Designing a minibinder against the toxin RelE

The target was the addiction module toxin RelE from Alphaproteobacteria, and the sequence used may represent a single domain of it.

Target sequence: MDEPTPLHSVCELKSFRRAAKDVGMTEDEITQLVSMLAQNPIAGDVIKGTGGCRKVRVQGRGKGKSGGYRTITFFSGPNLPLFLLTVFSKGECENLSQSECNCLAKLTTQIVEAYAEKIVKVSTRA

The starting minibinder, 63 residues long: MKKIILKIKLKNGIYLEVPNVLEIEILDDGIKLKVAFDGDPDDIEYIYFPKNNARIEEYKIVE

Modelled complex:
């Protein structure tokens, strides 16, 4: 049993939920991914030009499956959850184009703005 | 339709107010919220808060 660092909140965006369904990622696999990311929100490799997105390799656990998944995450800091943006089957996308990286950078900005507008931070008397 | 406005205290002392919570799932290691941002039932997102990172402080039911 490994001793992980402090746990962090994780948000499964609708784009992630739709992509997970498309690639056949099970609810059990999603739960395990969320737990792993909550323990290590900086997991994976930073994707240059995306405003802080990371690519995380996720091993599939299904019987008879040899492939895995790659998910795109965004971790902006301790005051927001880690965002699960999307997921691909292994081999579906190895490298992002510059255009795709620019789209991710715009998306991360929109996520922070939308989250702040919809979830009111009330920093008041402790 | 029943909606929940949930106030959560984070470990760092910051409070969050989460509007439009449709479901709260209590897990052994945390809580999972089903949220309809913008009130749109087709715009569902899930937010997981680990037990040691957040706890529910208040809630308000809006009918």
């Amino acid at each position: 049993m490994d001793e992980p660092t402090p746990l962090h909140s994780v948000c499964e965006l609708k784009s992630f939920r739709r992509a997970a369904k498309d690639v056949g990622m099970t609810e059990d696999e999603i739960t395990q991914l969320v737990s792993m990311l909550a323990q290590n929100p900086i997991a994976g490799d930073v994707i240059k030009g995306t405003g802080g997105c990371r690519k995380v390799r996720v091993q599939g656990r299904g019987k008879g499956k040899s492939g895995g998944y790659r998910t795109i995450t965004f971790f902006s800091g301790p005051n927001l959850p880690l965002f699960l943006l999307t997921v691909f089957s292994k081999g579906e996308c190895e490298n992002l184009s510059q255009s795709e990286c620019n789209c991710l950078a715009k998306l991360t900005t929109q996520i922070v703005e939308a989250y702040a507008e919809k979830i009111v931070k009330v920093s008041t008397r402790a | 339709m029943k909606k929940i406005i949930l106030k959560i205290k984070l470990k760092n002392g910051i409070y969050l107010e989460v509007p439009n919570v449709l479901e709260i799932e209590i897990l052994d290691d945390g809580i999972k919220l089903k949220v309809a941002f913008d009130g749109d039932p087709d715009d569902i997102e899930y937010i997981y808060f680990p037990k040691n990172n957040a706890r529910i402080e208040e809630y308000k039911i809006v009918e």

The site on the target included a short strand, V10 to E12, and its flanking loops. Helical residues such as K14, R17, V34, Y115 and K118 also belonged to it, along with the loop from P78 to P81 and the loop residues I119 and V120.

All structures and binding effects described here, however plausible, were computed rather than measured. Each variant was made from the best design so far, called the reference, and compared with it. The first reference was the starting design, which could not be placed on the target with confidence.

1. F37L+D38N was expected to weaken the complex with the target. In one binder loop, an aromatic ring gave way to a smaller aliphatic side chain, and the adjacent acid became a neutral amide. Neither design had a reliable position on the target, so no contacts could explain the result. The starting design remained the reference.

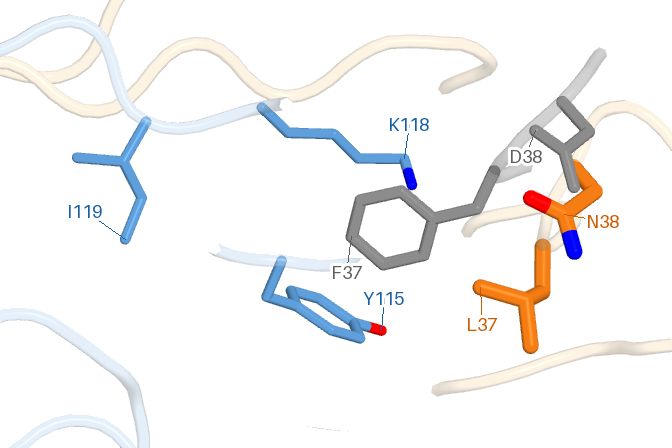
F37L+D38N near target Y115, K118 and I119, with old side chains in gray, new ones in orange and target residues in blue. In every panel, a dashed line is a polar contact in that particular model; the text goes by what most predictions agree on, which may be fewer bonds.

2. With N12T+Y15I+L16F, the complex was predicted to form more readily. The binder now took up a defined position. On its second strand, F16 packed against target P81, Y115, K118 and I119, while I15 made a backbone-to-backbone hydrogen bond with target V120 and lay against V122. Binder T12, in the preceding loop, only grazed target P78 and N79. The broad phenyl ring plausibly filled this largely nonpolar patch better than leucine, although its effect could not be separated from those of the other changes. All three were carried forward.

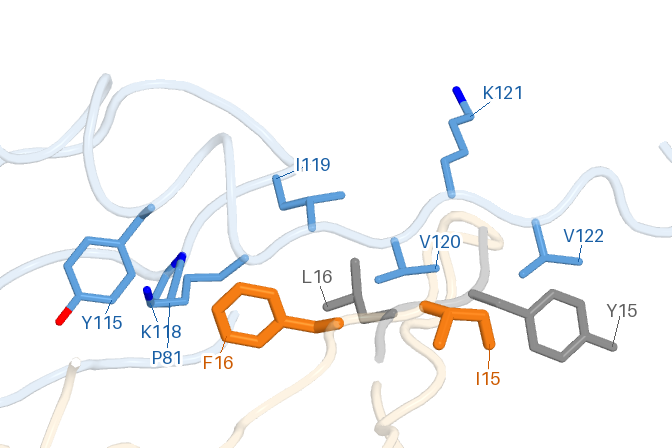
L16F+Y15I beside target P81, Y115 and the stretch from K118 to V122.

3. K7V+K32L+P41F was computed to be unfavorable for binding. In the reference, K32 on the binder's fourth strand formed a salt bridge with target E12, despite lying near the positive charge of target R17. Binder K7 and P41 made no lasting contact. The variant could not be placed reliably and was dropped. Leucine cannot form a salt bridge, which suggested one cause, though the other changes may also have mattered.

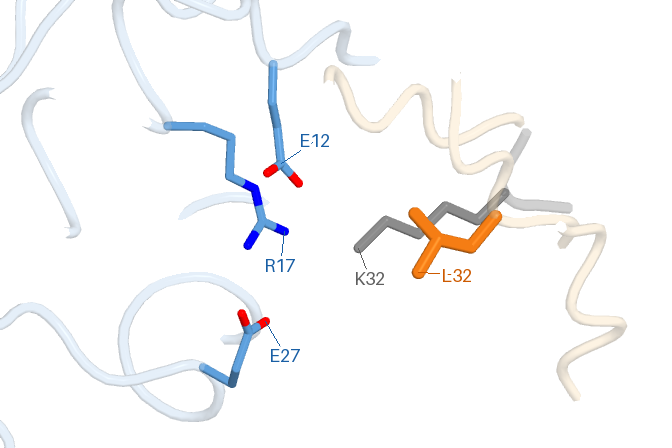
K32L with target E12, R17 and E27.

4. For T12I+I15K+D28N, the predicted outcome was a loss of affinity. Binder I15 had paired with the backbone of target V120 and packed against V122, whereas T12 had only brushed the target and D28 had no steady partner. No dependable placement survived the changes. Replacing a branched, strand-favoring side chain with a flexible, charged lysine may have unsettled the pairing, but that change was not tested alone. The reference stood.

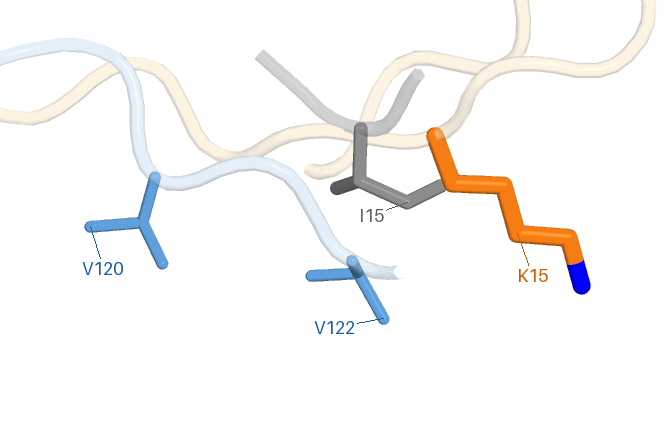
I15K beside target V120 and V122.

5. F16E+E45I+Y48L was flagged in the predictions as probably far looser than the reference. Each change affected an interface residue. Binder F16 had occupied the patch around target P81 and I119. On the binder's fifth strand, E45 had touched target L13 and hydrogen-bonded to Y115, and Y48 had paired with the backbone of target V10 while covering V34 and A38. The variant had no well-defined binding mode and was discarded. A charge in a nonpolar patch, a lost hydrogen bond acceptor and a missing ring could all have contributed.

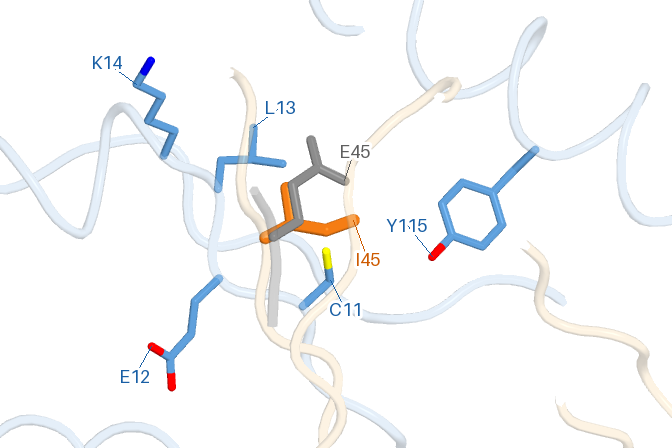
E45I among target C11, E12, L13, K14 and Y115.

6. F16V+D38G+I47F was expected to give a weaker complex. The binder's position again became uncertain. Valine was probably too short to span the target surface that F16 had covered, from P81 to I119, and a ring at binder position 47 may have crowded the place where isoleucine had met target C11. Binder D38 had no persistent contact to lose. The variant was not kept.

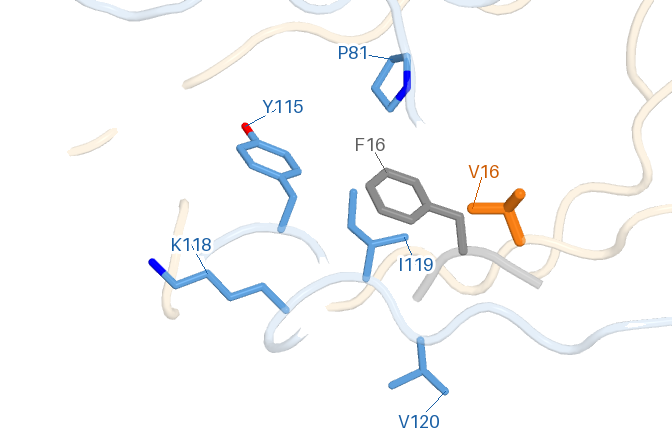
F16V facing target P81, Y115, K118, I119 and V120.

7. When the binder underwent T12I+I14D, its complex was predicted to form less readily. I14, on the second strand, had rested against target N79, I119 and K121, while T12 had lightly touched target P78 and N79. No trustworthy placement emerged for the variant. Aspartate is a poor strand former and offers little nonpolar surface, so it may have suited position 14 badly even with a target lysine nearby. T12I, also present in variant 4, could have shared the blame. The reference was unchanged.

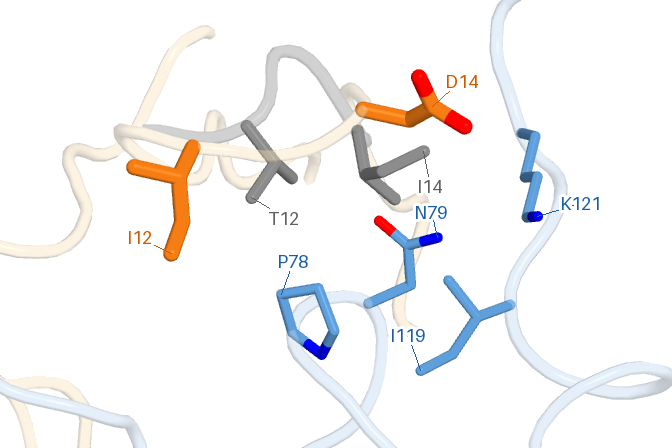
I14D+T12I with target P78, N79, I119 and K121.

8. I14V+E17Q+F37E+D43N was modelled as favorable for binding. Binder V14 still touched target I119 but no longer reached N79 or K121. Q17 preserved the backbone hydrogen bond with target K118 and the packing against V120. In the binder's loop, position 37 lost its contact with target Y115, and N43 stayed against target K14 without the former salt bridge. Elsewhere, binder T12 settled onto target P78, and I15 left target V122. Since these were mostly losses, the contacts did not explain the improvement. This variant became the reference.

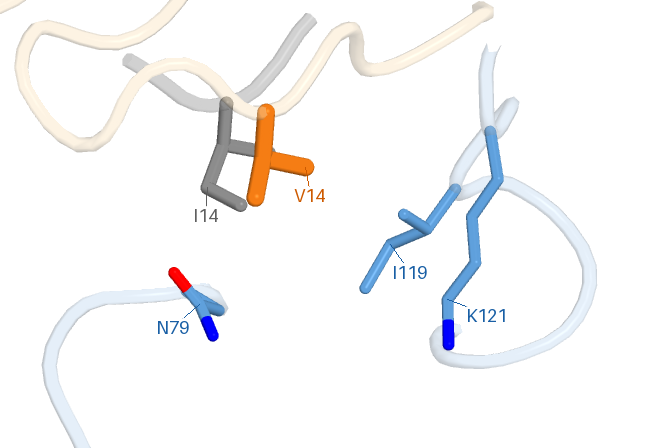
I14V near target N79, I119 and K121.

9. The predicted outcome of K3F+V21I was a gain of affinity. These positions, on the binder's first and third strands, had no stable contact with the target before or after. However, binder E37 now lay against target K14, and N43 hydrogen-bonded to target R18. Any benefit was therefore probably indirect, perhaps through an adjustment of the binder's fold. Both changes were kept.

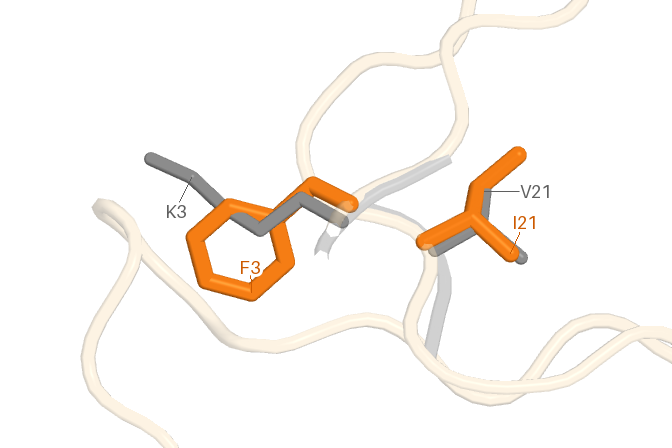
K3F+V21I on the binder, with no target residue close enough to be drawn.

10. E37Y+F49Y was flagged as likely to bind more loosely, according to the prediction. Binder E37 had packed against target K14 and formed a salt bridge with it, while the uncharged Y37 found no steady partner. Position 49, on the fifth strand, touched target S9 with either ring. The binder also lost the packing of I15 on target V120, that of F16 on target P81, and the hydrogen bond from N43 to target R18. Removal of the acid was a plausible cause, though it was not isolated. Neither change was retained.

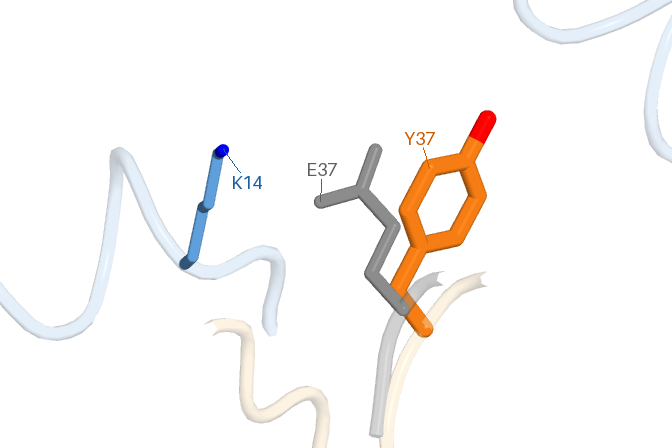
E37Y beside target K14.

11. F16H+Y48D+P50Y+N52M was expected to weaken the complex greatly. In the reference, F16 had filled its patch, Y48 had met target V10 and V34, P50 had lain along target L7, H8 and S9, and N52 had touched target L7. The variant could not be positioned with any confidence and was set aside. Histidine and aspartate put more polar groups on largely nonpolar surfaces, and tyrosine is much bulkier than proline, so both the second and fifth strands may have been disturbed.

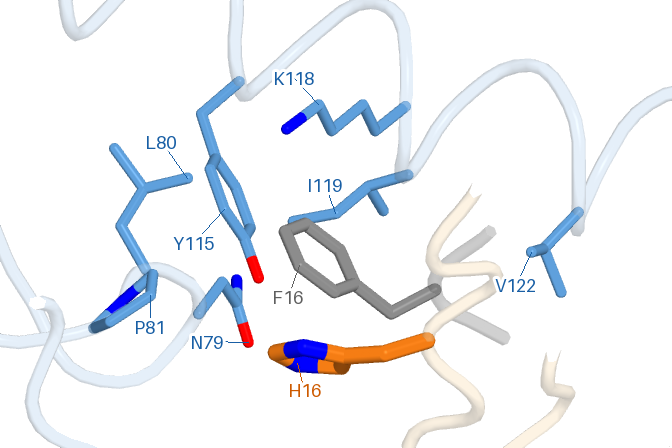
F16H amid target N79, L80, P81, Y115, K118 and I119.

12. With I24V+I31F+N52T, the complex was computed to form more readily. In the loop after the fifth strand, N52 had touched target L7, whereas T52 packed against target T5 and hydrogen-bonded to the backbone of P6. Binder P50 shifted from target L7 to P6, and K32 was no longer close to the like charge of target R17. Positions 24 and 31, on the third and fourth strands, stayed out of the interface. A short hydroxyl-bearing side chain may have suited the exposed target backbone, although effects within the binder were also possible. All three changes passed into the reference.

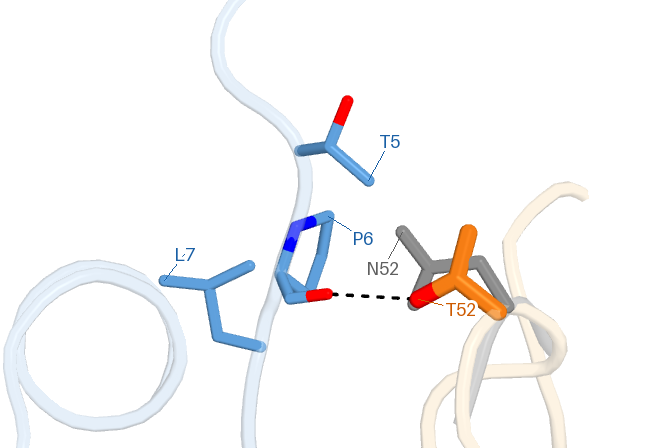
N52T alongside target T5, P6 and L7.

13. I15E+K32R+I47A+P50A was predicted to be strongly unfavorable for binding. On the fifth strand, I47 had packed against target C11 and P81, but A47 scarcely reached V10 and C11. A50 kept target P6 and lost H8 and S9, and the hydrogen bond from binder E45 to target Y115 disappeared. E15 retained backbone pairing, now with target V120 and K121, and moved its packing to K121. R32 kept the salt bridge with target E12 but came near R17. New contacts from binder D29 and Y48 to target P6 evidently did not compensate. Thinner packing along the fifth strand was a likely contributor, and the variant was rejected.

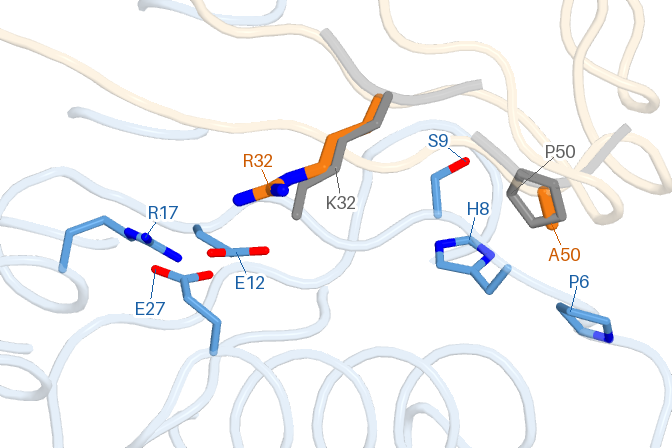
P50A+K32R with target P6, H8, S9, E12 and R17.

14. For V18I+D38G, the prediction was a gain of affinity. I18, on the second strand, just reached target K118, where valine had made no steady contact. Position 38 remained out of contact, but its neighbor E37 exchanged target K14 for a salt bridge with K118. Binder F16 gained packing against target L80, while K32 again approached target R17. Glycine may have let the loop reorient, yet it had also appeared in the rejected variant 6 and could not be credited alone. Both changes were carried forward.

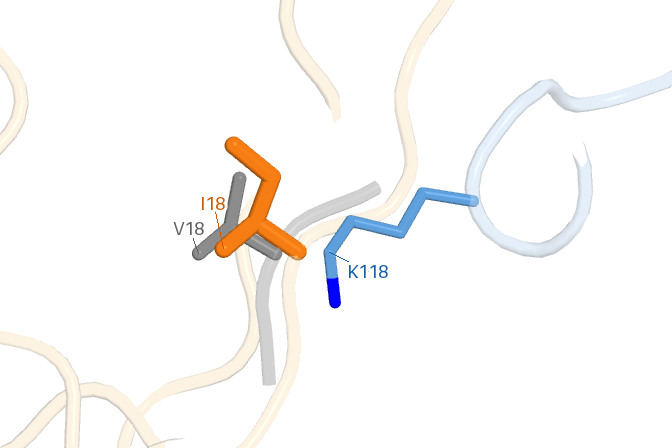
V18I next to target K118.

15. F16L+Y48F+F49L was flagged as probably looser than the reference in the modelled complex. Binder F16 had touched target N79, L80, K118 and I119, whereas L16 reached only I119. L49 merely skimmed target S9, against which its predecessor had packed. F48 preserved the backbone bond with target V10 and the packing on V34 and A38, suggesting that the lost rings mattered more than the lost hydroxyl. Binder T52 gained a hydrogen bond to the backbone of target L7, but N53 lost its contact with that residue, and E37 lost its bridge to target K118. The reference was retained.

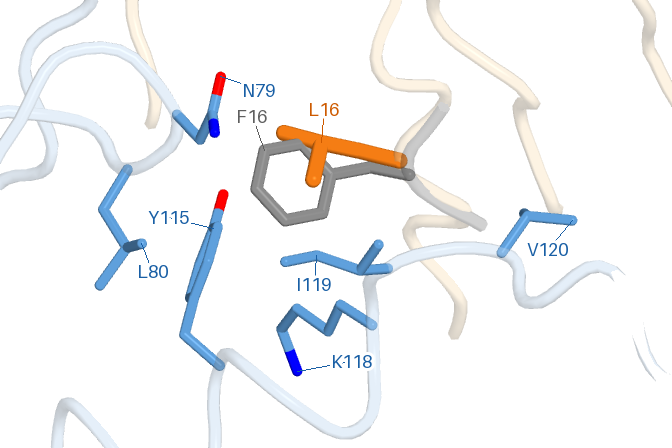
F16L among target N79, L80, Y115, K118 and I119.

16. K11I+P41L+I61V was expected to strengthen the complex. In a binder loop, K11 had lacked a steady partner, whereas I11 packed against target P6, a reasonable match between an aliphatic side chain and a proline ring. Position 41, in another loop, and position 61, on the sixth strand, made no lasting contact in either design. The new packing was the most visible explanation, though it was not tested separately. All three changes were kept.

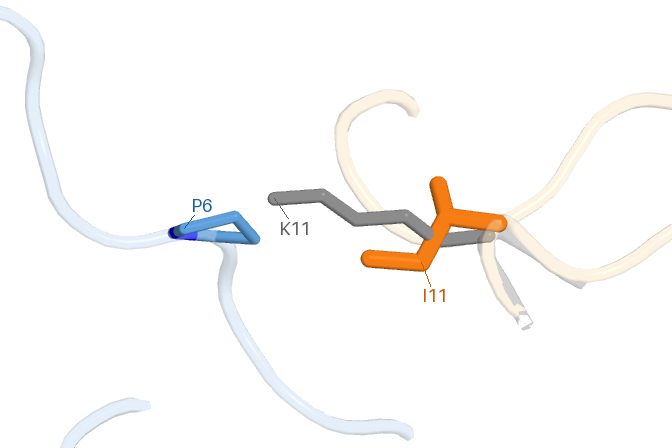
K11I beside target P6.

Variant 16 was the best design overall. It was predicted to bind far better than the starting design, and its interface was modelled with confidence.

Final sequence: MKFIILKIKLITGVIFQIPNILEVEILDDGFKLKVAEGGDLDNIEYIYFPKTNARIEEYKVVE

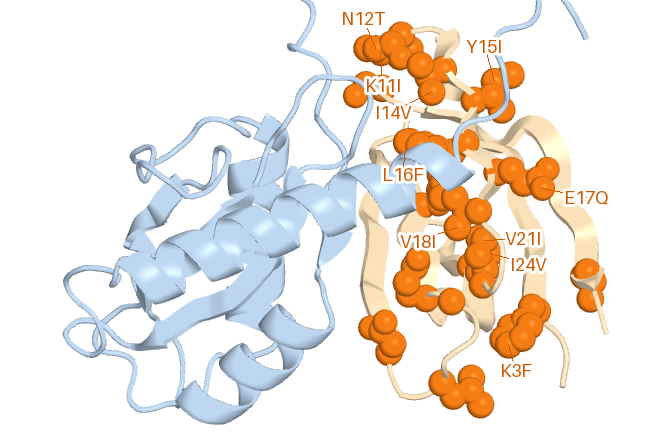
The final complex, with the target in pale blue, the binder in pale orange and side chains that differ from the start as orange spheres.

The predictions favored a binder that held this target through two stretches of backbone pairing, each supported by side-chain packing. On the second strand, binder positions 15 and 17 paired with target V120 and K118. The preferred side chains were branched and nonpolar at 14 and 15, with phenylalanine at 16 spanning target N79 to P81, K118 and I119. Every variant that replaced F16 with something smaller or more polar fared worse, though always alongside other changes.

On the fifth strand, binder Y46 and Y48 paired with target E12 and V10. The favored designs kept E45 to hydrogen-bond with target Y115, isoleucine at 47 against target C11, a ring at 48 over target V34, and F49 and P50 along the target loop around S9. At the edges, they had a nonpolar residue at binder position 11, small polar residues at 12 and 52, and an acid at 37 within reach of a target lysine. They also retained K32, although its salt bridge was absent from the final model. With the caution that all changes were tested in groups, the predictions argued against charges at binder positions 14 to 16, against shrinking the side chains from 47 to 50, and against removing the charges at 32, 37 and 45.